# Varying an antibody against RuvA

The target is the Holliday junction branch migration complex subunit RuvA from Salinibacter ruber.

Target sequence: MIDYVSGTLVDKTTDSALVDVNGLGYRVHVPTSTYKRLPDTDEEVTLHTYHYLREDDESLYGFATKAERTVFETMTGVSRVGPKLALSALSAMTPTELRDHVMEGDKSRLTQISGVGTKTADRLIVELRDRLADLDVLEDTSPLSGGSDARAEARADALEALTELGLSKADAERSIRQVLRDNAGIQSADELVRRALKADQE

Starting antibody Fv, with heavy and light chains each numbered sequentially: VH: QVQLQESGPGLVRPSQTLSLTCTVSGYSISSDYYWSWVRQPPGRGLEWIGYIYEHGKTTYNPSLKSRVTMLRDTSKNQFSLRLSSVTAADTAVYYCARDDYYYTGGDYWNAFDIWGQGSLVTVSS VL: DIQMTQSPSSLSASVGDRVTITCRASQSIDSWLNWYQQKPGKAPKLLIYAASSLQSGVPSRFSGSGSGTDFTFTISSLQPEDIATYYCQQHYDYPLTFGQGTKVEIK

Modelled complex:
Amino acid sequence: MIDYVSGTLVDKTTDSALVDVNGLGYRVHVPTSTYKRLPDTDEEVTLHTYHYLREDDESLYGFATKAERTVFETMTGVSRVGPKLALSALSAMTPTELRDHVMEGDKSRLTQISGVGTKTADRLIVELRDRLADLDVLEDTSPLSGGSDARAEARADALEALTELGLSKADAERSIRQVLRDNAGIQSADELVRRALKADQE
Amino acid sequence: QVQLQESGPGLVRPSQTLSLTCTVSGYSISSDYYWSWVRQPPGRGLEWIGYIYEHGKTTYNPSLKSRVTMLRDTSKNQFSLRLSSVTAADTAVYYCARDDYYYTGGDYWNAFDIWGQGSLVTVSS
Amino acid sequence: DIQMTQSPSSLSASVGDRVTITCRASQSIDSWLNWYQQKPGKAPKLLIYAASSLQSGVPSRFSGSGSGTDFTFTISSLQPEDIATYYCQQHYDYPLTFGQGTKVEIK
Repeated sequence: MIDYVSGTLVDKTTDSALVDVNGLGYRVHVPTSTYKRLPDTDEEVTLHTYHYLREDDESLYGFATKAERTVFETMTGVSRVGPKLALSALSAMTPTELRDHVMEGDKSRLTQISGVGTKTADRLIVELRDRLADLDVLEDTSPLSGGSDARAEARADALEALTELGLSKADAERSIRQVLRDNAGIQSADELVRRALKADQE
Repeated sequence: QVQLQESGPGLVRPSQTLSLTCTVSGYSISSDYYWSWVRQPPGRGLEWIGYIYEHGKTTYNPSLKSRVTMLRDTSKNQFSLRLSSVTAADTAVYYCARDDYYYTGGDYWNAFDIWGQGSLVTVSS
Repeated sequence: DIQMTQSPSSLSASVGDRVTITCRASQSIDSWLNWYQQKPGKAPKLLIYAASSLQSGVPSRFSGSGSGTDFTFTISSLQPEDIATYYCQQHYDYPLTFGQGTKVEIK
């Protein structure tokens, strides 16, 4: 199992990166969001990877962020969701945007993913809703999802602190969402943690 | 081996409700497949009526939505179609079909892989 | 609704002939197109899914191609048992819709 590749970027295309690791060339399939973050060729790169294996399909997928890899793994771990669809989704929207559209049942936004019609959008909503509810919404820096970068950092720091304190990731995310619903102006990780711990005890 | 068989009355009077049952054998309908009704008026093309799928969710053809109800009975491994307020235009062969998944090119695709034999329903006075 | 238009509506060909049927979608459906064969008095039978992938157990003389809006179904060498009506069907958007069918006969 290859968890990451770190080496020299030899070549890139809009959907792949060739990374040289001490004489071994790894062709890594990437979403557009990761392609846009790749350095120039001949520079060092590290990608979070997922090794996708089937009897008739073996490929290495790579991501600039752990959130993207987690979404990819979550999607491809669901019955009848393949890696090409998962890459298309991550090319079209952020992890948080994808989760929000699935949770809201927003078929019109999901059908904007390449190759996704209404039937596939319905399937994504049905199959992914509970799985994506547990993902960290606070890792998305989209202005529509989380406001400023400072708010996004506070939420991410709070989530990490709560999980270090023993909460499951799902419970921590749920508690933070509840606190922010009641107090949208909080931008301090310490304040989020303090209030979320009280909310979780309920 | 999965098999689908339609059953129900072959004759329905206008304004009454058409009711058909599809019995599935060799597979559980509580799976994540989509279970469908498709009809074909005599000598004409095919028209998709709707789906029923996991958790009893349904999606209907908008042209029929106001008159269609689909249900499933997991204990009998059956799913059913009710079409209210029928007219002669509803005379057709009614098929049940399974919508299955196919993996190719890194993606899953869908098609109606298994069909029942069809049941002719005539709407006549 | 996505309209599926087949051409021709019917055709006659000799055994061994190459037969081509086209299907046009009123909007892009990517590769979400299936082909079915229906013999008289029988249920439709799936031949091709995802525009070009052959269903298990279907003879290799059947093939499909295309993406987007224009699709082609081909029988490379027509056999007597291929007398049927052929339907294309889009699986991209609700309602799922079929072409009007193409009746294939032997001369």

Every structure and binding outcome here is computed, not measured.

## 1. Heavy Y108 and light D30

The first design makes two replacements, Y to D at heavy position 108 and D to L at light position 30. Its predicted engagement with the target likely fades compared with the starting antibody.

Neither antibody can be placed reliably on RuvA, so there are no contacts to explain the drop. The start remains the reference, meaning the best design so far and the one on which replacements are made.

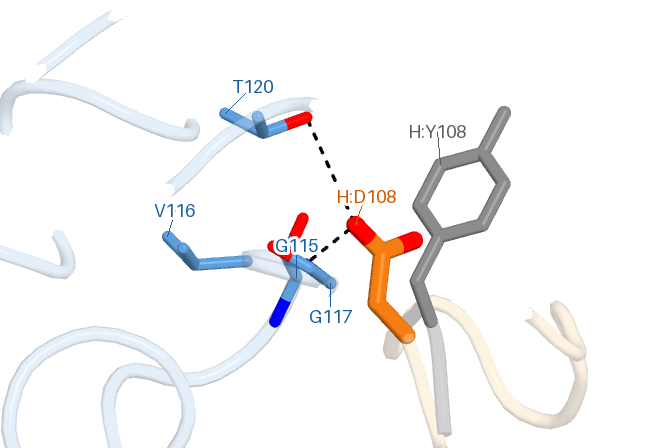
Y to D at heavy position 108, with the old binder laid onto the new pose, the old side chain in gray, the new one in orange, and target G115, V116, G117 and T120 in blue. Dashes in these pictures mark polar contacts in a single prediction; only those that persist from model to model count as bonds in the text.

## 2. Heavy Y101 and light Y92

In the design with Y to G at heavy position 101 and Y to T at light position 92, predicted recognition of the target is poorer than in the reference.

Each chain loses an aromatic ring from its third binding loop, CDR-H3 or CDR-L3. The binding geometry is uncertain before and after, and the two effects cannot be separated. Both replacements are dropped.

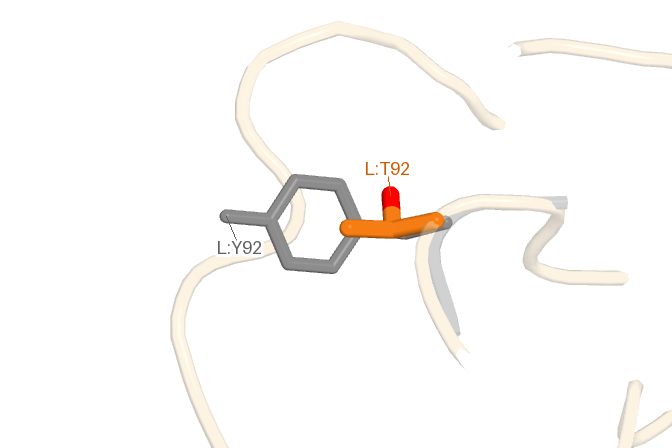
Y to T at light position 92, with the old binder laid onto the new pose.

## 3. Heavy Y101 and light D30

With Y to Q at heavy position 101 and D to N at light position 30, the modelled complex seems more loosely bound.

Neutral amides take the place of a ring and a negative charge. The antibody still has no well-defined position on the target, which leaves the cause open. The reference is unchanged.

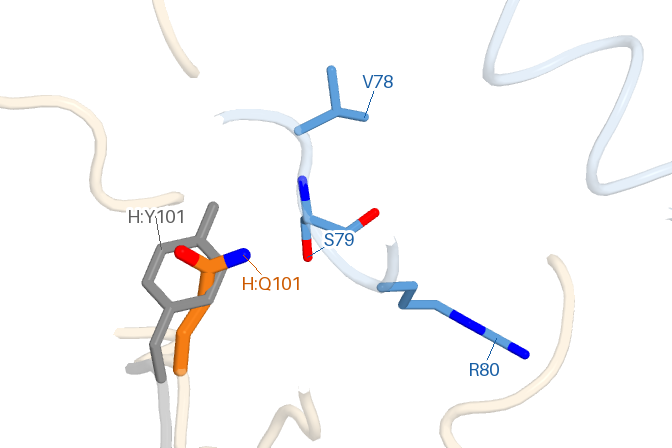
Y to Q at heavy position 101 beside target V78, S79 and R80, with the old binder overlaid on the new pose.

## 4. Heavy H55 and light D30

This design combines H to R at heavy position 55 with D to S at light position 30. Predicted binding goes up sharply.

A credible pose now appears, although heavy R55 in CDR-H2 only grazes target V126, and light S30 in CDR-L1 just brushes target G115. Such faint contacts do not explain so large a gain. Both replacements make the antibody more positive, which may matter locally, but neither can take the credit alone. Both enter the new reference.

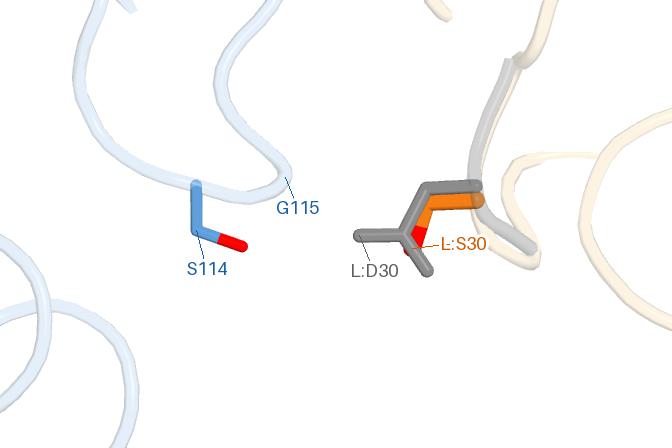
D to S at light position 30, beside target S114 and G115.

## 5. Heavy E54

Given E to W at heavy position 54, expected binding is greatly diminished.

In the reference, this CDR-H2 glutamate lies near target E127, and the two negative charges should repel. Tryptophan removes that conflict, yet the antibody loses its clear placement. Removing the charge is apparently not enough, and the large double ring may fit poorly here. The reference keeps its glutamate.

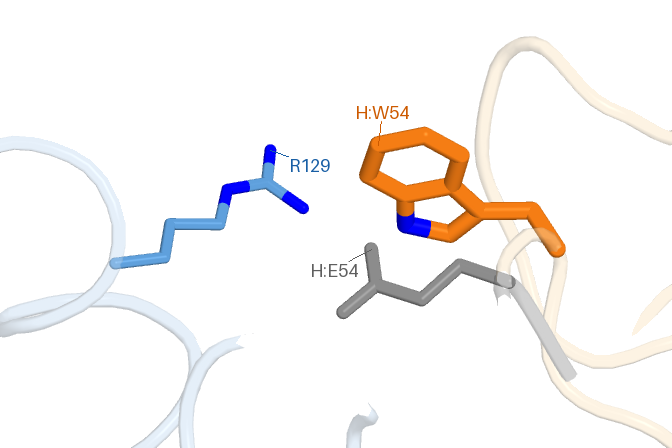
E to W at heavy position 54 beside target R129, with the old binder laid onto the new pose.

## 6. Heavy D99

Here's my read on the prediction for D to Y at heavy position 99: probably a large loss in affinity.

Heavy D99, in CDR-H3, forms a salt bridge with target K119. Tyrosine is neutral and much larger, so it cannot supply the same charge pairing, and the pose becomes uncertain. That suggests the bridge is an important anchor. The aspartate stays.

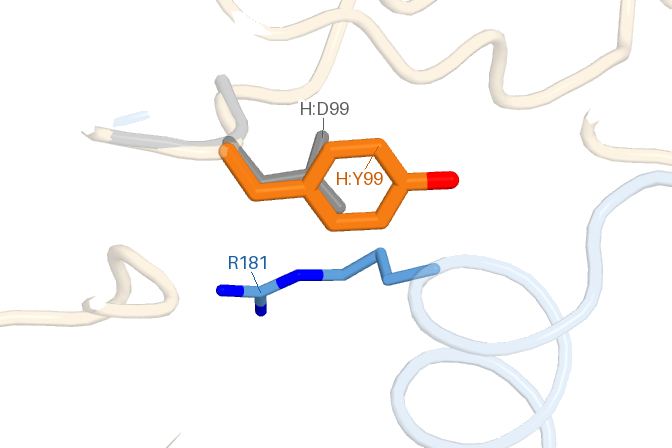
D to Y at heavy position 99 beside target R181, with the old binder overlaid on the new pose.

## 7. Heavy Y101 and light S30

This design pairs Y to F at heavy position 101 with S to D at light position 30. Its modelled engagement with the target likely fades a great deal.

In the reference, heavy Y101 rests against target R80 and R123, while light S30 skims target G115. Afterward, no dependable pose remains. The missing hydroxyl could matter beside the arginines, or the restored aspartate could be unwelcome beside the target loop. Either or both may be responsible, and neither replacement is kept.

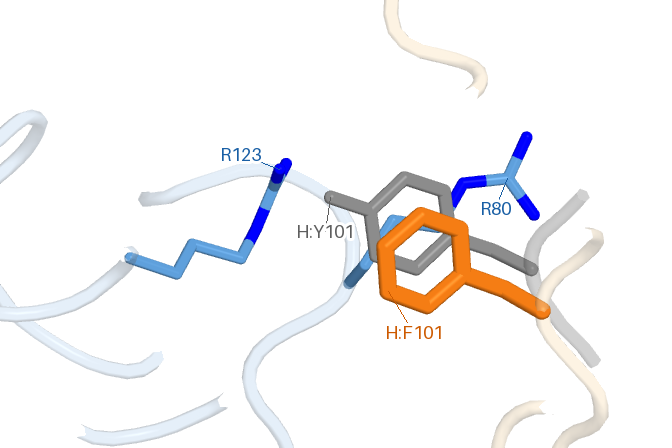
Y to F at heavy position 101, beside target R80 and R123.

## 8. Heavy E54

In the design with E to Y at heavy position 54, predicted recognition of the target is much improved over the reference.

The like-charge encounter with target E127 becomes a hydrogen bond. Next door, heavy Y53 gains its own hydrogen bond to target E127 and settles against target V126 and E127.

Tryptophan also removes the charge here but fares badly, so the benefit probably depends on tyrosine's shape: a single ring tipped with a hydroxyl that can reach the carboxylate. This design becomes the reference.

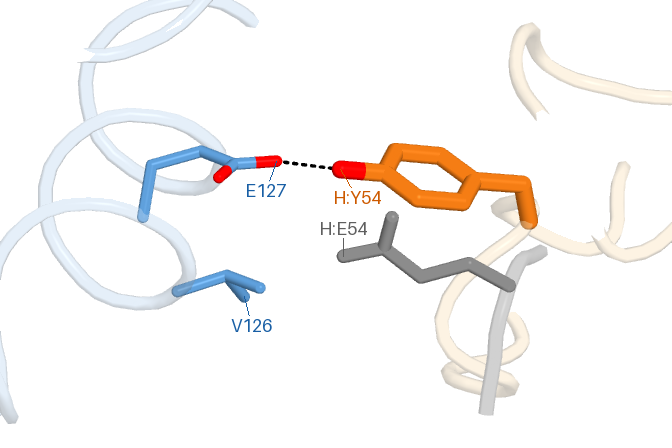
E to Y at heavy position 54, beside target V126 and E127.

## 9. Light D93

With D to Y at light position 93, the computed complex seems far more loosely bound.

This CDR-L3 aspartate nestles against target T118 and hydrogen bonds to both its backbone and its side chain. With tyrosine, the antibody can no longer be positioned with confidence. A short carboxylate seems suited to these close polar contacts, which a long aromatic side chain would struggle to reproduce. The replacement is dropped.

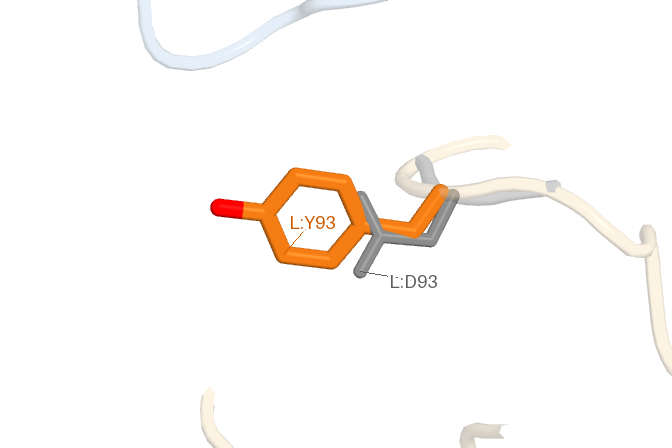
D to Y at light position 93, with the old binder laid onto the new pose.

## 10. Heavy Y103

What happens to predicted binding with Y to D at heavy position 103 is that it goes down steeply.

From CDR-H3, the tyrosine lies against target R54, D57 and P83 and hydrogen bonds to that same D57. Aspartate offers much less surface and would bring a negative charge toward an acidic residue. Either effect could explain why the pose becomes unreliable. The reference keeps the tyrosine.

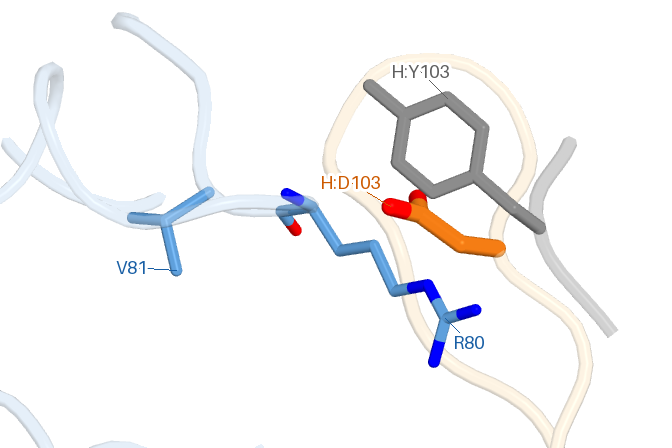
Y to D at heavy position 103 beside target R80 and V81, with the old binder overlaid on the new pose.

## 11. Heavy N110

Given N to D at heavy position 110, expected binding is improved.

This CDR-H3 asparagine hydrogen bonds to target K119. Aspartate has nearly the same shape but carries a charge, and it forms salt bridges with target R80, K119 and R123. Matching that positive cluster without adding bulk probably explains the gain.

Nearby, heavy Y34 picks up contact with target R80 and a hydrogen bond to target R123, while heavy Y101 loses touch with the latter. This design is the new reference.

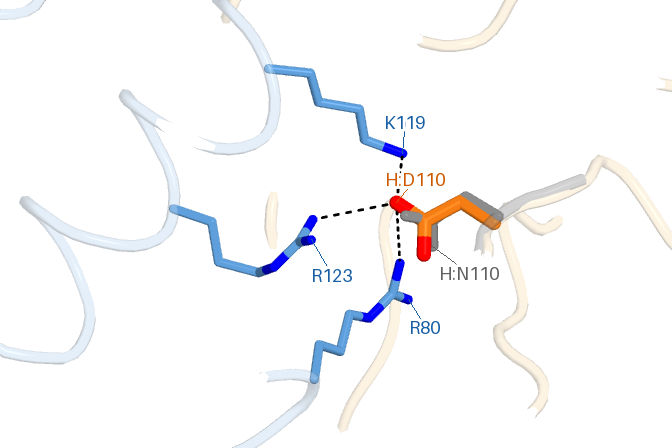
N to D at heavy position 110, beside target R80, K119 and R123.

## 12. Heavy Y34

Here's my read on Y to E at heavy position 34: probably no real difference in predicted affinity.

The CDR-H1 tyrosine leans on target R80 and K119 and hydrogen bonds to target R123. Glutamate instead makes salt bridges to the first two, and light L96 gains contact with target K119. However, heavy Y51 loses its contact with that lysine, and heavy Y53 no longer rests against target R123 and E127.

The new charge pairs seem to be offset by lost packing. The reference keeps its tyrosine.

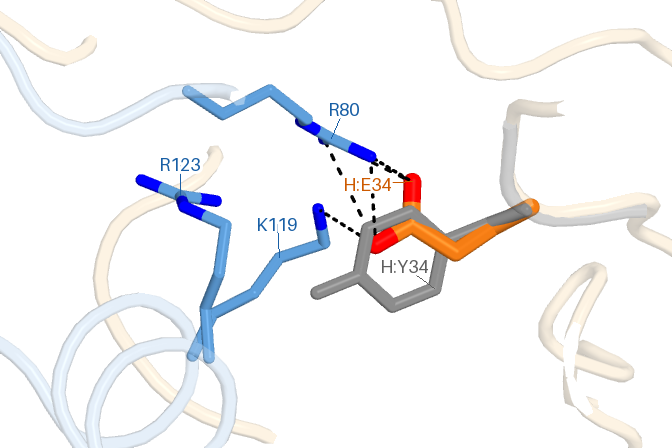
Y to E at heavy position 34, beside target R80, K119 and R123.

## 13. Heavy D110

With D to Y at heavy position 110, predicted engagement with the target likely fades sharply.

The salt bridges to target R80, K119 and R123 disappear, and the antibody adopts a different pose, with the tyrosine against target R177 and R181. Neutral asparagine is compatible with the original site, so added bulk probably contributes alongside the lost charge. The aspartate stays.

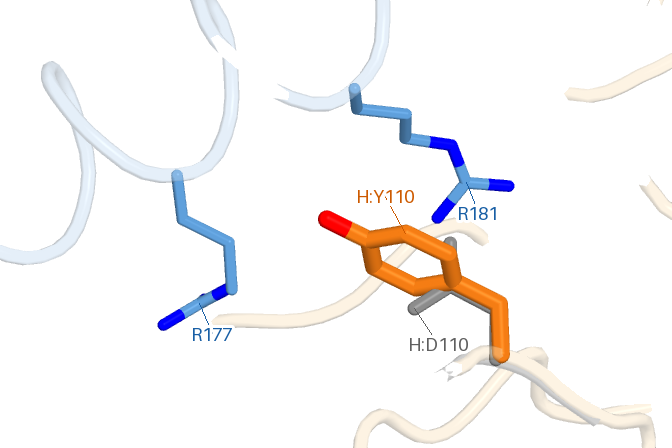
D to Y at heavy position 110 beside target R177 and R181, with the old binder laid onto the new pose.

## 14. Heavy Y34 and heavy Y103

In the design with Y to W at heavy position 34 and Y to H at heavy position 103, predicted recognition is far poorer than in the reference.

Heavy W34 lies against target R80 and R123, but lacks the tyrosine's hydrogen bond to the latter and its contact with target K119. Heavy H103 hydrogen bonds to target Y52 and D56, giving up the contacts with target R54, D57 and P83.

The changes spread. Heavy Y53 shifts its packing from target R123 and E127 to target R80, and heavy Y54 loses its hydrogen bond to target E127. New hydrogen bonds from heavy R55 and Y108 to the target backbone, at V126 and S79 respectively, apparently do not compensate. The loss cannot be assigned to one replacement, and both are dropped.

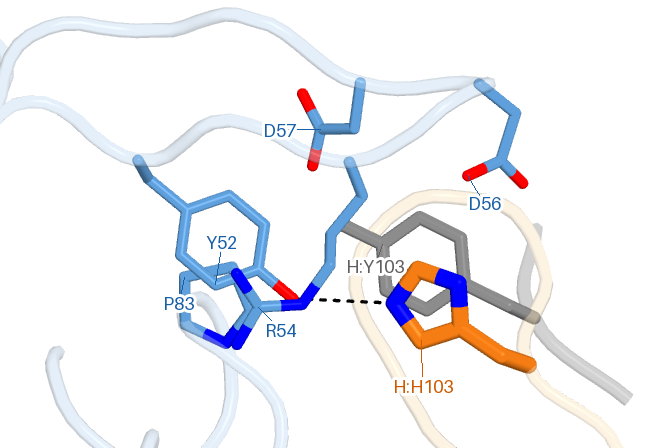
Y to H at heavy position 103, among target Y52, R54, D56, D57 and P83.

## What RuvA wants from a binder

Design 11 is the best overall and is predicted to bind far better than the start. It carries E to Y at heavy position 54, H to R at heavy position 55, N to D at heavy position 110 and D to S at light position 30.

Final sequence: VH: QVQLQESGPGLVRPSQTLSLTCTVSGYSISSDYYWSWVRQPPGRGLEWIGYIYYRGKTTYNPSLKSRVTMLRDTSKNQFSLRLSSVTAADTAVYYCARDDYYYTGGDYWDAFDIWGQGSLVTVSS VL: DIQMTQSPSSLSASVGDRVTITCRASQSISSWLNWYQQKPGKAPKLLIYAASSLQSGVPSRFSGSGSGTDFTFTISSLQPEDIATYYCQQHYDYPLTFGQGTKVEIK

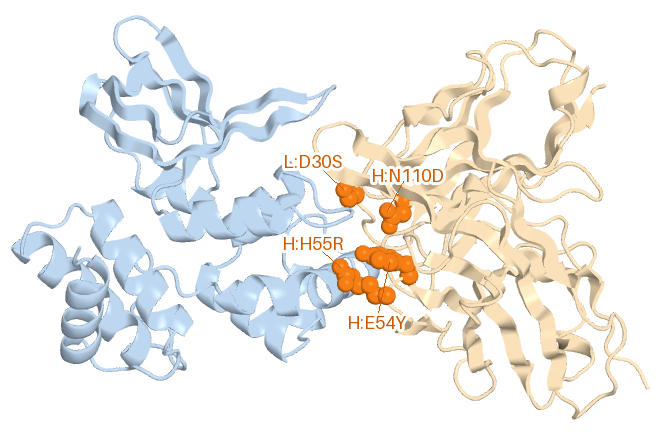
The whole final complex, with the target in pale blue, the antibody in pale orange and the side chains that differ from the start as orange spheres.

The predictions favor short acidic side chains facing the positive cluster of target R80, K119 and R123. Heavy D110 pairs with all three, and heavy D99 with the first two. Further negative charge is not automatically useful, since glutamate at heavy position 34 only matches tyrosine.

The target's acidic residues appear to prefer hydrogen bond donors and positive partners. Heavy Y53, Y54 and R55 gather around target E127, while heavy K57 and light Y94 meet target D122.

Aromatic rings cover much of the remaining site. Heavy Y103 spans target R54, D57 and P83, heavy Y108 follows target R80 to G82, and light Y92 follows target G115 to G117, although the latter two rings are never varied alone. Beside them, light D93 offers a compact hydrogen bond acceptor to target T118.

The predictions argue against tyrosine in place of the aspartates at heavy positions 99 and 110 or light position 93, and against aspartate at heavy position 103. At heavy position 54, they favor tyrosine and disfavor both glutamate and tryptophan.